The starting design was a nanobody modelled against the UPF0235 protein MB54_01215 from Actinomycetota, lying across the target's strands and an adjoining loop.

Target: MSCILEVLVFPRASKNDVRYDHGVIKIRVNEAPVNGRANEAARKELAKALGLKRARVSVLTGTTARTKRFHIEGLNELEALSRLGR

Starting nanobody: QVQLQESGGGLVQAGGSLRLSCAGSGRLSSFYIVAWFRQAPGKEREFVSSISIDDGSTVYRDSVKGRFTIARDNAANAVYLQMNSLKPEDTAVYYCAAFGRGRYGFYWGQGTQVTVSS

The two are predicted to dock like this:
């Protein structure tokens, strides 16, 4: 089973975190928003928050928007959101 | 229901090239993302590359950047993965996946074997 999660990524933050508020997943990363650095940091933070190996989390959307799409291997959407809301 | 079929796999020596193709029984332009994943024996399936159907943007795992190119051909209703400078570490079954908007579902092909000999 798998799902896709829509996430707002905020680069250049003072710390790394993952929040699930009001139906929105937000990831703050202390990385520049260039050369895939912010995307890779967000992937690592999302995998950590879900309790998954990094290989199970992939960035699927390209380069331009704060809204990113991540593929999650091994969880359906309801289970993934439940883990983020703990 | 959409069925996806991969083709173009095979045995190739290191440094060689292969072009994988993913064809769908329905229109691939109806999905918002088409992607390639791969799985080597004893390992978890891992992301390789994706293309957004809306704007054509692409994503690559770091280990394939500069060697692999994903592209779509709407007239042929297909997505391709051009794989150059192949390494033994690229040996895997390669899967095409199409991701639908909302709750329209995800579709996976049966996979095509790529074997890179040293």
């Amino acid at each position: 089973m798998s799902c896709i999660l829509e996430v707002l990524v905020f680069p250049r933050a003072s710390k790394n975190d993952v929040r699930y508020d009001h139906g929105v997943i937000k990831i703050r990363v202390n990385e520049a928003p260039v050369n895939g650095r912010a995307n890779e940091a967000a992937r690592k933070e999302l995998a950590k928050a879900l309790g998954l190996k990094r290989a199970r989390v992939s960035v699927l959307t390209g380069t331009t928007a704060r809204t990113k799409r991540f593929h999650i291997e091994g969880l359906n959407e309801l289970e993934a959101l439940s883990r983020l809301g703990r | 229901q959409v069925q996806l079929q991969e083709s173009g796999g095979g045995l190739v020596q290191a440094g060689g090239s292969l072009r994988l193709s993913c064809a769908g029984s329905g229109r691939l332009s109806s999905f918002y993302i088409v992607a390639w994943f791969r799985q080597a024996p004893g390992k978890e399936r891992e992301f390789v590359s994706s293309i957004s159907i809306d704007d054509g943007s692409t994503v690559y795992r770091d280990s394939v950047k500069g060697r692999f190119t994903i592209a779509r051909d709407n007239a042929a209703n297909a997505v391709y993965l051009q794989m150059n400078s192949l390494k033994p570490e690229d040996t895997a079954v390669y899967y095409c996946a199409a991701f639908g908007r909302g709750r329209y579902g995800f579709y996976w092909g049966q996979g095509t074997q790529v074997t890179v000999s040293s």

All structures and effects on binding described here were computed, not measured. Residues are numbered sequentially along each chain, not by an antibody scheme.

The binder's Phe99, in CDR3, rested on the target's Ile4, Leu60 and His71, while Phe106 covered target residues 2 to 4. In CDR1, Tyr32 lay against Ile4 and Arg69, and Ile33 against the loop residues Leu60 and Thr61. Ser50 of CDR2 hydrogen-bonded to the Leu60 backbone. The framework supplied aromatic contacts and salt bridges, from Glu44 to the target's Lys53 and Arg56 and from Arg45 to Glu73.

Tryptophan in place of the binder's Ser50 was predicted to diminish binding sharply. The serine's small hydroxyl had reached the target's backbone at Leu60, whereas the variant could not be placed with confidence. An indole probably needs more room than there is so close to that backbone. The starting design remained the reference, the best so far, on which the next swap was made.

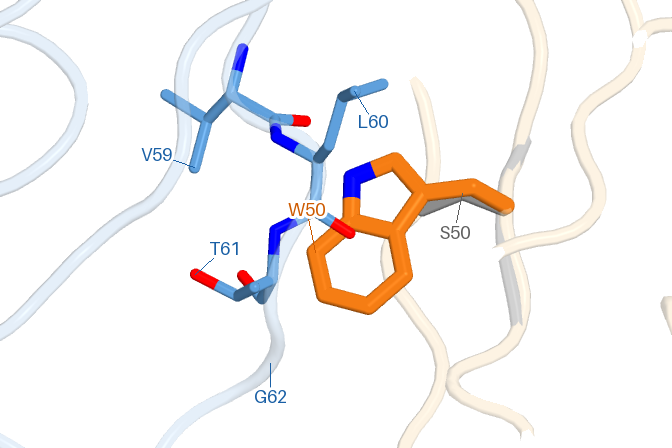
Tryptophan in place of Ser50, laid onto the earlier pose near target residues Val59 to Gly62, with the old side chain gray, the new one orange and the target's residues blue. The close-ups each come from a single predicted structure, whose polar contacts are dashed; the text follows the consensus of the predictions, so the two can differ.

Alanine in place of Ile33, in CDR1, gave stronger predicted binding. The isoleucine had touched both Leu60 and Thr61 of the target; alanine kept only Leu60, and the binder's Ser52 took up Thr61. A few contacts lapsed elsewhere, including the salt bridge to Lys53. Trimming the side chain may have let the target loop settle more comfortably, and this design became the reference.

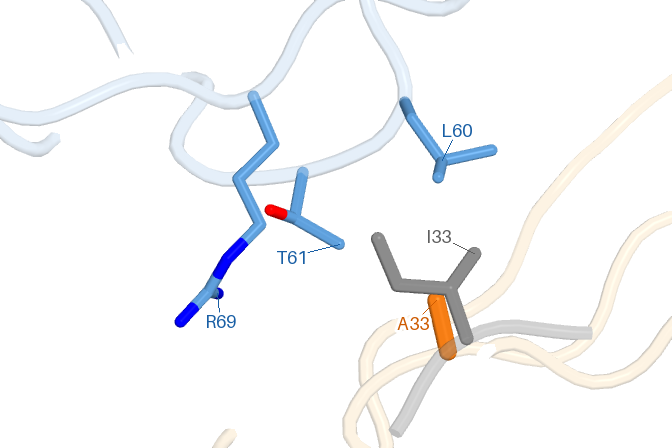
Alanine in place of Ile33, with the target's Leu60, Thr61 and Arg69.

Isoleucine in place of Arg103, together with methionine in place of Phe106, was predicted to boost binding. Neither residue at CDR3 position 103 held a lasting contact, while position 106 shifted from the target's Ile4 to Cys3. Flexible methionine may fit that strand better, or shedding a positive charge may have helped, but the effects could not be separated. Both swaps were carried forward.

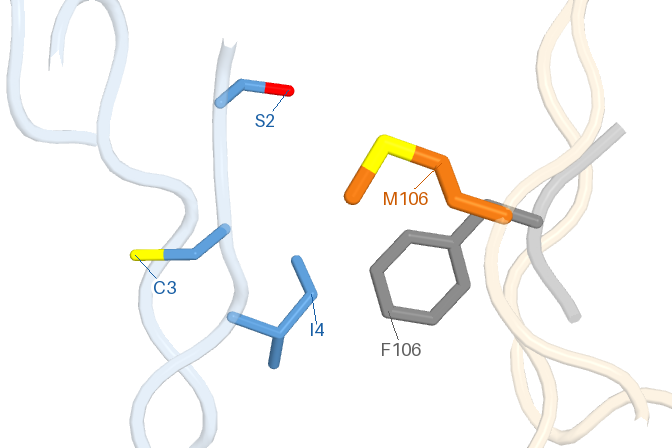
Methionine in place of Phe106, beside the target's Ser2, Cys3 and Ile4.

With proline in place of Tyr32 and glutamate in place of Phe99, predicted binding was much weaker. Proline only grazed the target's Arg69, where tyrosine had rested. Glutamate stayed on Ile4 and Leu60 and formed a salt bridge with Arg69 but lost His71, and the binder's Met106 left Cys3. The new charge pair apparently could not make up for the removal of two aromatic rings.

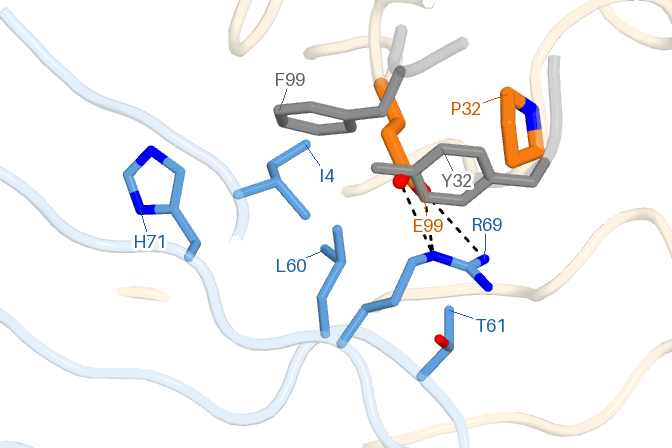
Proline in place of Tyr32 and glutamate in place of Phe99, with the target's Ile4, Leu60, Thr61, Arg69 and His71.

Leucine in place of Tyr32, paired with threonine in place of Ser50, was predicted to diminish binding greatly. The original residues had engaged the target's Arg69 and Leu60, respectively, and no reliable placement emerged without them. Leucine lacks a flat face to lay against arginine, and threonine's extra methyl may crowd the backbone; either could have been responsible.

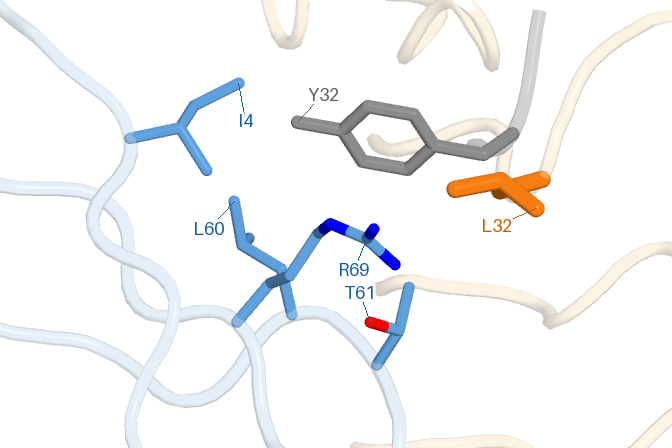
Leucine in place of Tyr32, near the target's Ile4, Leu60, Thr61 and Arg69.

Glycine in place of Ser52 and serine in place of Gly102 made predicted binding much stronger. Position 52, in CDR2, only brushed the target's Thr61 before and after, and Ser102, in CDR3, made just a glancing new contact with Arg69. The clearer changes lay elsewhere: the binder's Tyr32 gained Leu60 and Thr61, and its Ser57 hydrogen-bonded to the Gly62 backbone. The pair may have let the binder's loops seat more closely, and both swaps entered the reference.

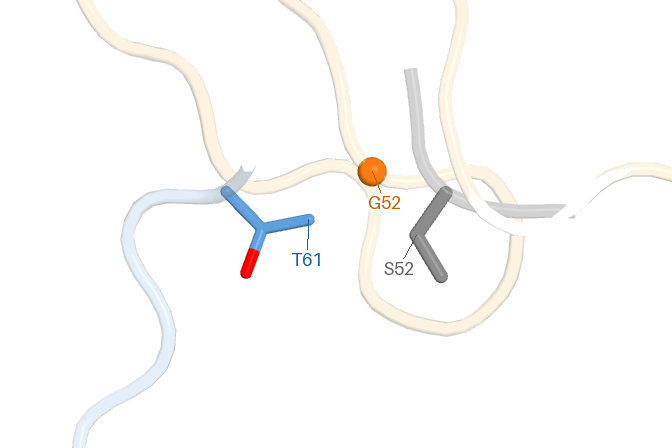
Glycine in place of Ser52, next to the target's Thr61.

Glutamine in place of Gly52, with alanine in place of Ser57, was predicted to diminish binding severely. In the reference, Ser57 hydrogen-bonded to the backbone of the target's Gly62 and Thr63; the variant had no dependable binding mode. Alanine has no hydroxyl for those bonds, and glutamine may have been too long for the space beside Thr61.

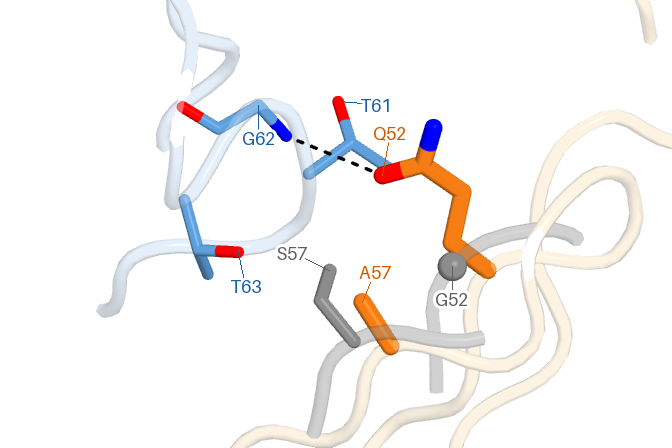
Glutamine in place of Gly52 and alanine in place of Ser57, by the target's Thr61, Gly62 and Thr63.

Predicted binding was far weaker with lysine in place of Tyr32 and threonine in place of Gly100. Tyr32 had spanned the target's Leu60, Thr61 and Arg69, and the backbone of Gly100 had hydrogen-bonded to that arginine. The new complex was too uncertain to read. Lysine would bring like charges together, while branched threonine might distort the CDR3 backbone.

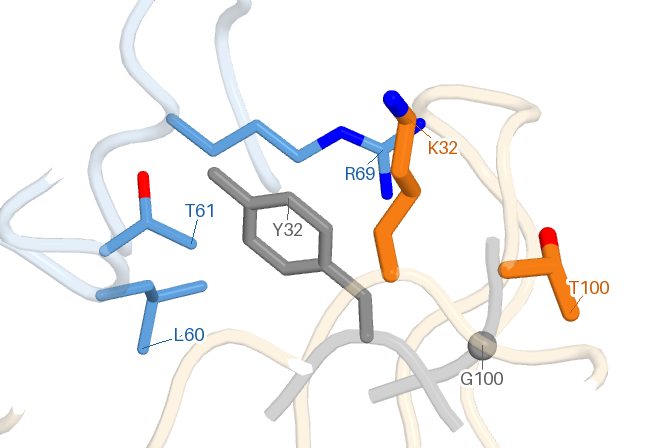
Lysine in place of Tyr32 and threonine in place of Gly100, with the target's Leu60, Thr61 and Arg69.

Arginine in place of Met106 was predicted to diminish binding markedly. It exchanged methionine's nonpolar contacts with the target's Cys3 and Ile4 for a hydrogen bond to the Ser2 backbone. Across the interface, the binder's Ser57 also let go of Gly62 and Thr63. A charged group seemed ill suited to this greasy patch and may have shifted the whole binder.

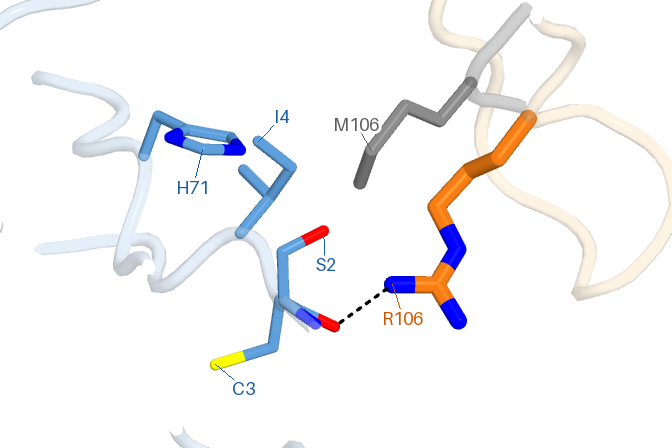
Arginine in place of Met106, near the target's Ser2, Cys3, Ile4 and His71.

Glutamine in place of Phe99 gave weaker predicted binding. It kept the target's Ile4 and Leu60 and hydrogen-bonded to Arg69, but did not reach His71. The binder's Ser102 and Ile103 picked up contacts, while Tyr32 lost Leu60 and Tyr104 lost its hydrogen bond and packing with the target's Glu77. The added polar bonds apparently fell short of replacing a ring that bridged three target side chains.

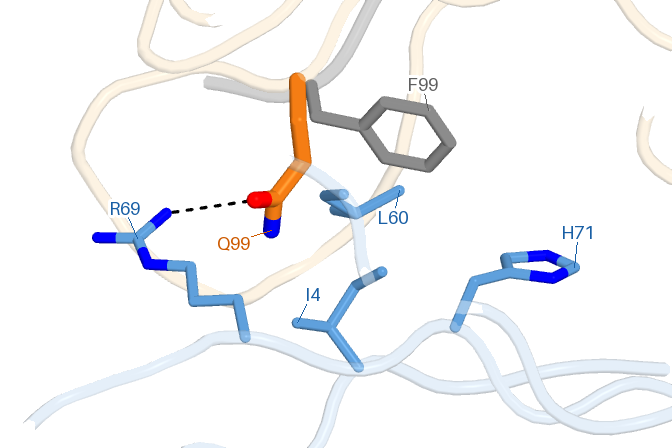
Glutamine in place of Phe99, among the target's Ile4, Leu60, Arg69 and His71.

Asparagine in place of Tyr32 was predicted to diminish binding drastically, and the binder no longer took up a convincing position. Made alone, this swap showed that position 32 mattered in its own right. A short amide presumably could not cover the stretch from the target's Leu60 and Thr61 to Arg69 as the ring had.

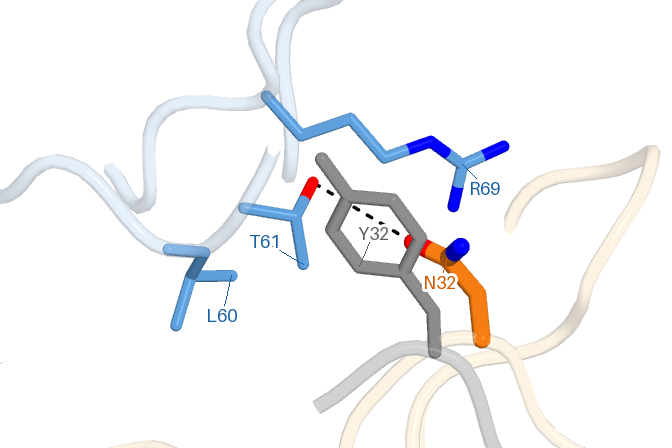
Asparagine in place of Tyr32, with the target's Leu60, Thr61 and Arg69.

Asparagine in place of Ser50, along with serine in place of Gly52, left predicted binding much weaker. The model was too uncertain to show what became of the hydrogen bond to the target's Leu60. Serine at 52 had been compatible with earlier poses, which casts some suspicion on the larger asparagine, though neither swap was tested alone.

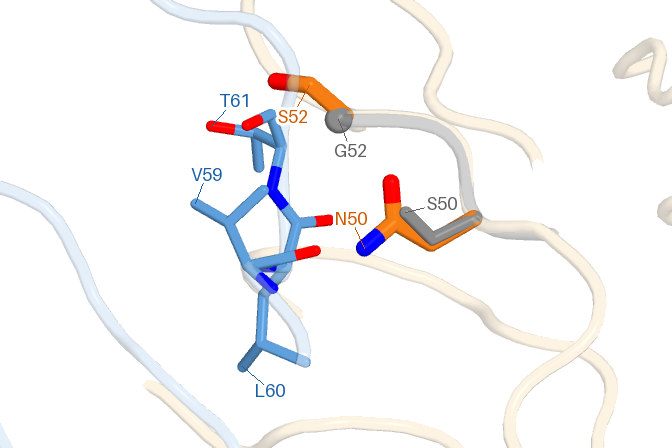
Asparagine in place of Ser50 and serine in place of Gly52, laid onto the earlier pose beside the target's Val59, Leu60 and Thr61.

Arginine in place of Tyr32 and lysine in place of Ser57 were together predicted to diminish binding greatly. The nanobody adopted a different pose, in which Arg32 formed a salt bridge with the target's Glu77, on a helix, and Lys57 found no stable partner. Two long cations probably could not reproduce the original ring packing and short hydrogen bonds along the target loop.

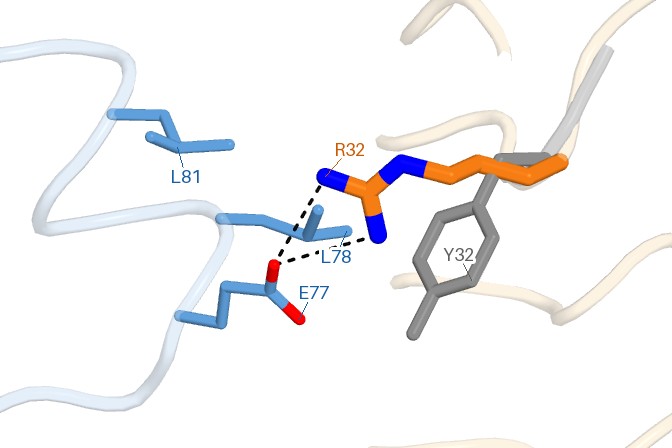
Arginine in place of Tyr32, with the old binder laid onto the new pose near the target's Glu77, Leu78 and Leu81.

With leucine in place of the binder's Val59 and methionine in place of Phe99, predicted binding fell steeply. The valine, in CDR2, had rested on the target's own Val59 and Thr61, and the phenylalanine on Ile4, Leu60 and His71. The variant yielded no trustworthy arrangement. Both swaps preserved hydrophobicity, suggesting that shape mattered at one or both sites.

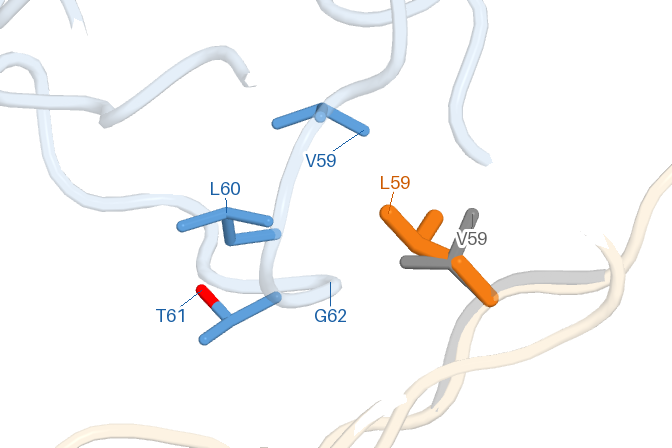
Leucine in place of the binder's Val59, laid onto the earlier pose by target residues Val59 to Gly62.

Threonine in place of Phe99 made predicted binding far weaker. It scarcely reached the target's Ile4 and lost Leu60 and His71 altogether, while the binder's Tyr32 slipped off Leu60 and Ser57 lost its bond to Thr63. Threonine probably left empty a space that the longer glutamine had partly filled.

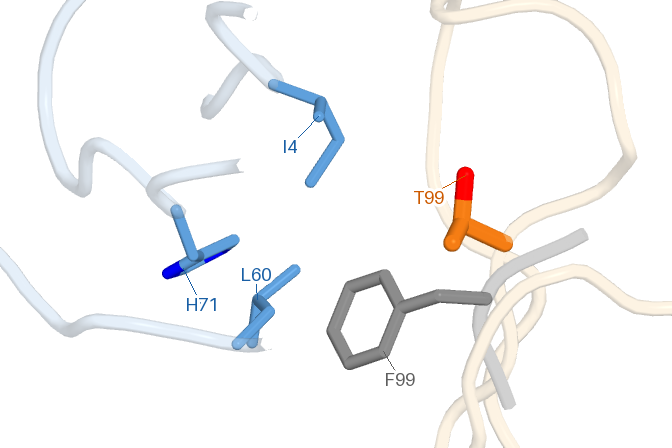
Threonine in place of Phe99, with the target's Ile4, Leu60 and His71.

Asparagine in place of Ser57 was predicted to diminish binding substantially. It still lay against the target's Gly62, but the hydrogen bonds to the Gly62 and Thr63 backbone were gone. An amide can form such bonds, so the difficulty was probably its reach and geometry.

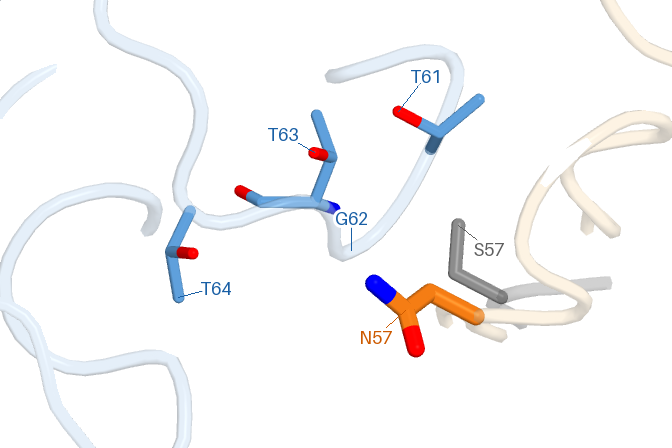
Asparagine in place of Ser57, alongside target residues Thr61 to Thr64.

Phenylalanine in place of Tyr32, combined with leucine in place of Ile103, gave much weaker predicted binding. Phenylalanine retained all of tyrosine's partners and added the target's Ile4, but leucine lost the hold on Ile4 and Arg69 that isoleucine had by then acquired. The binder's Ser57 also came away from Gly62. The altered branching at 103 may have been the cause, though the missing hydroxyl at 32 could not be excluded.

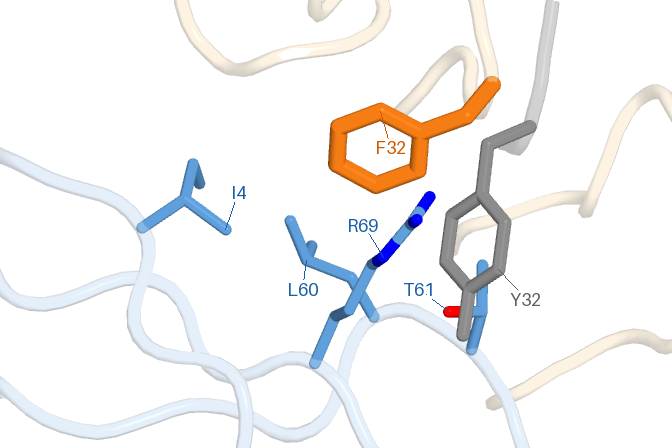
Phenylalanine in place of Tyr32, with the target's Ile4, Leu60, Thr61 and Arg69.

The best design overall was therefore the reference carrying Ala33, Gly52, Ser102, Ile103 and Met106. Its interface was modelled with confidence, and its predicted binding was far stronger than that of the start.

Final nanobody: QVQLQESGGGLVQAGGSLRLSCAGSGRLSSFYAVAWFRQAPGKEREFVSSIGIDDGSTVYRDSVKGRFTIARDNAANAVYLQMNSLKPEDTAVYYCAAFGRSIYGMYWGQGTQVTVSS

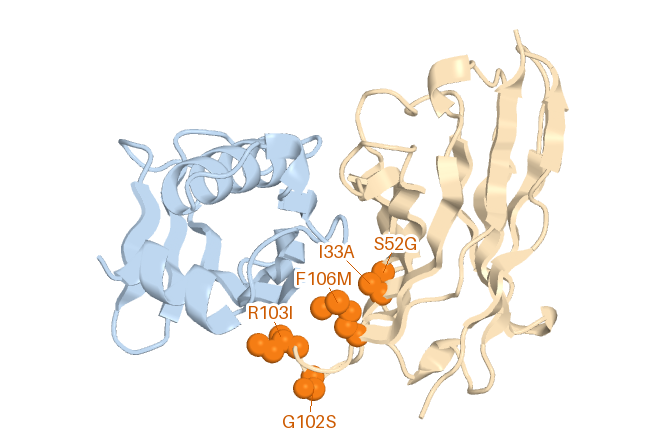
The final complex, with the target pale blue, the binder pale orange and side chains that differ from the start as orange spheres.

On this target, the predictions favored two aromatic anchors: the binder's Phe99 over Ile4, Leu60 and His71, and its Tyr32 across Leu60, Thr61 and Arg69. They favored small residues facing the target loop, with serines at 50 and 57 to bond to its backbone, alanine at 33 and, as part of a paired swap, glycine at 52. Nonpolar Ile103 and Met106 covered the region around the target's Cys3 and Ile4, while the CDR3 backbone bonded to Arg69 and Tyr104 to Glu77. Framework salt bridges to the target's Arg56 and Glu73 persisted, though they were never tested. The predictions argued against enlarging the serines, placing a positive charge at 106, or trading either aromatic anchor for a small or polar side chain, even one that gained a hydrogen bond or salt bridge.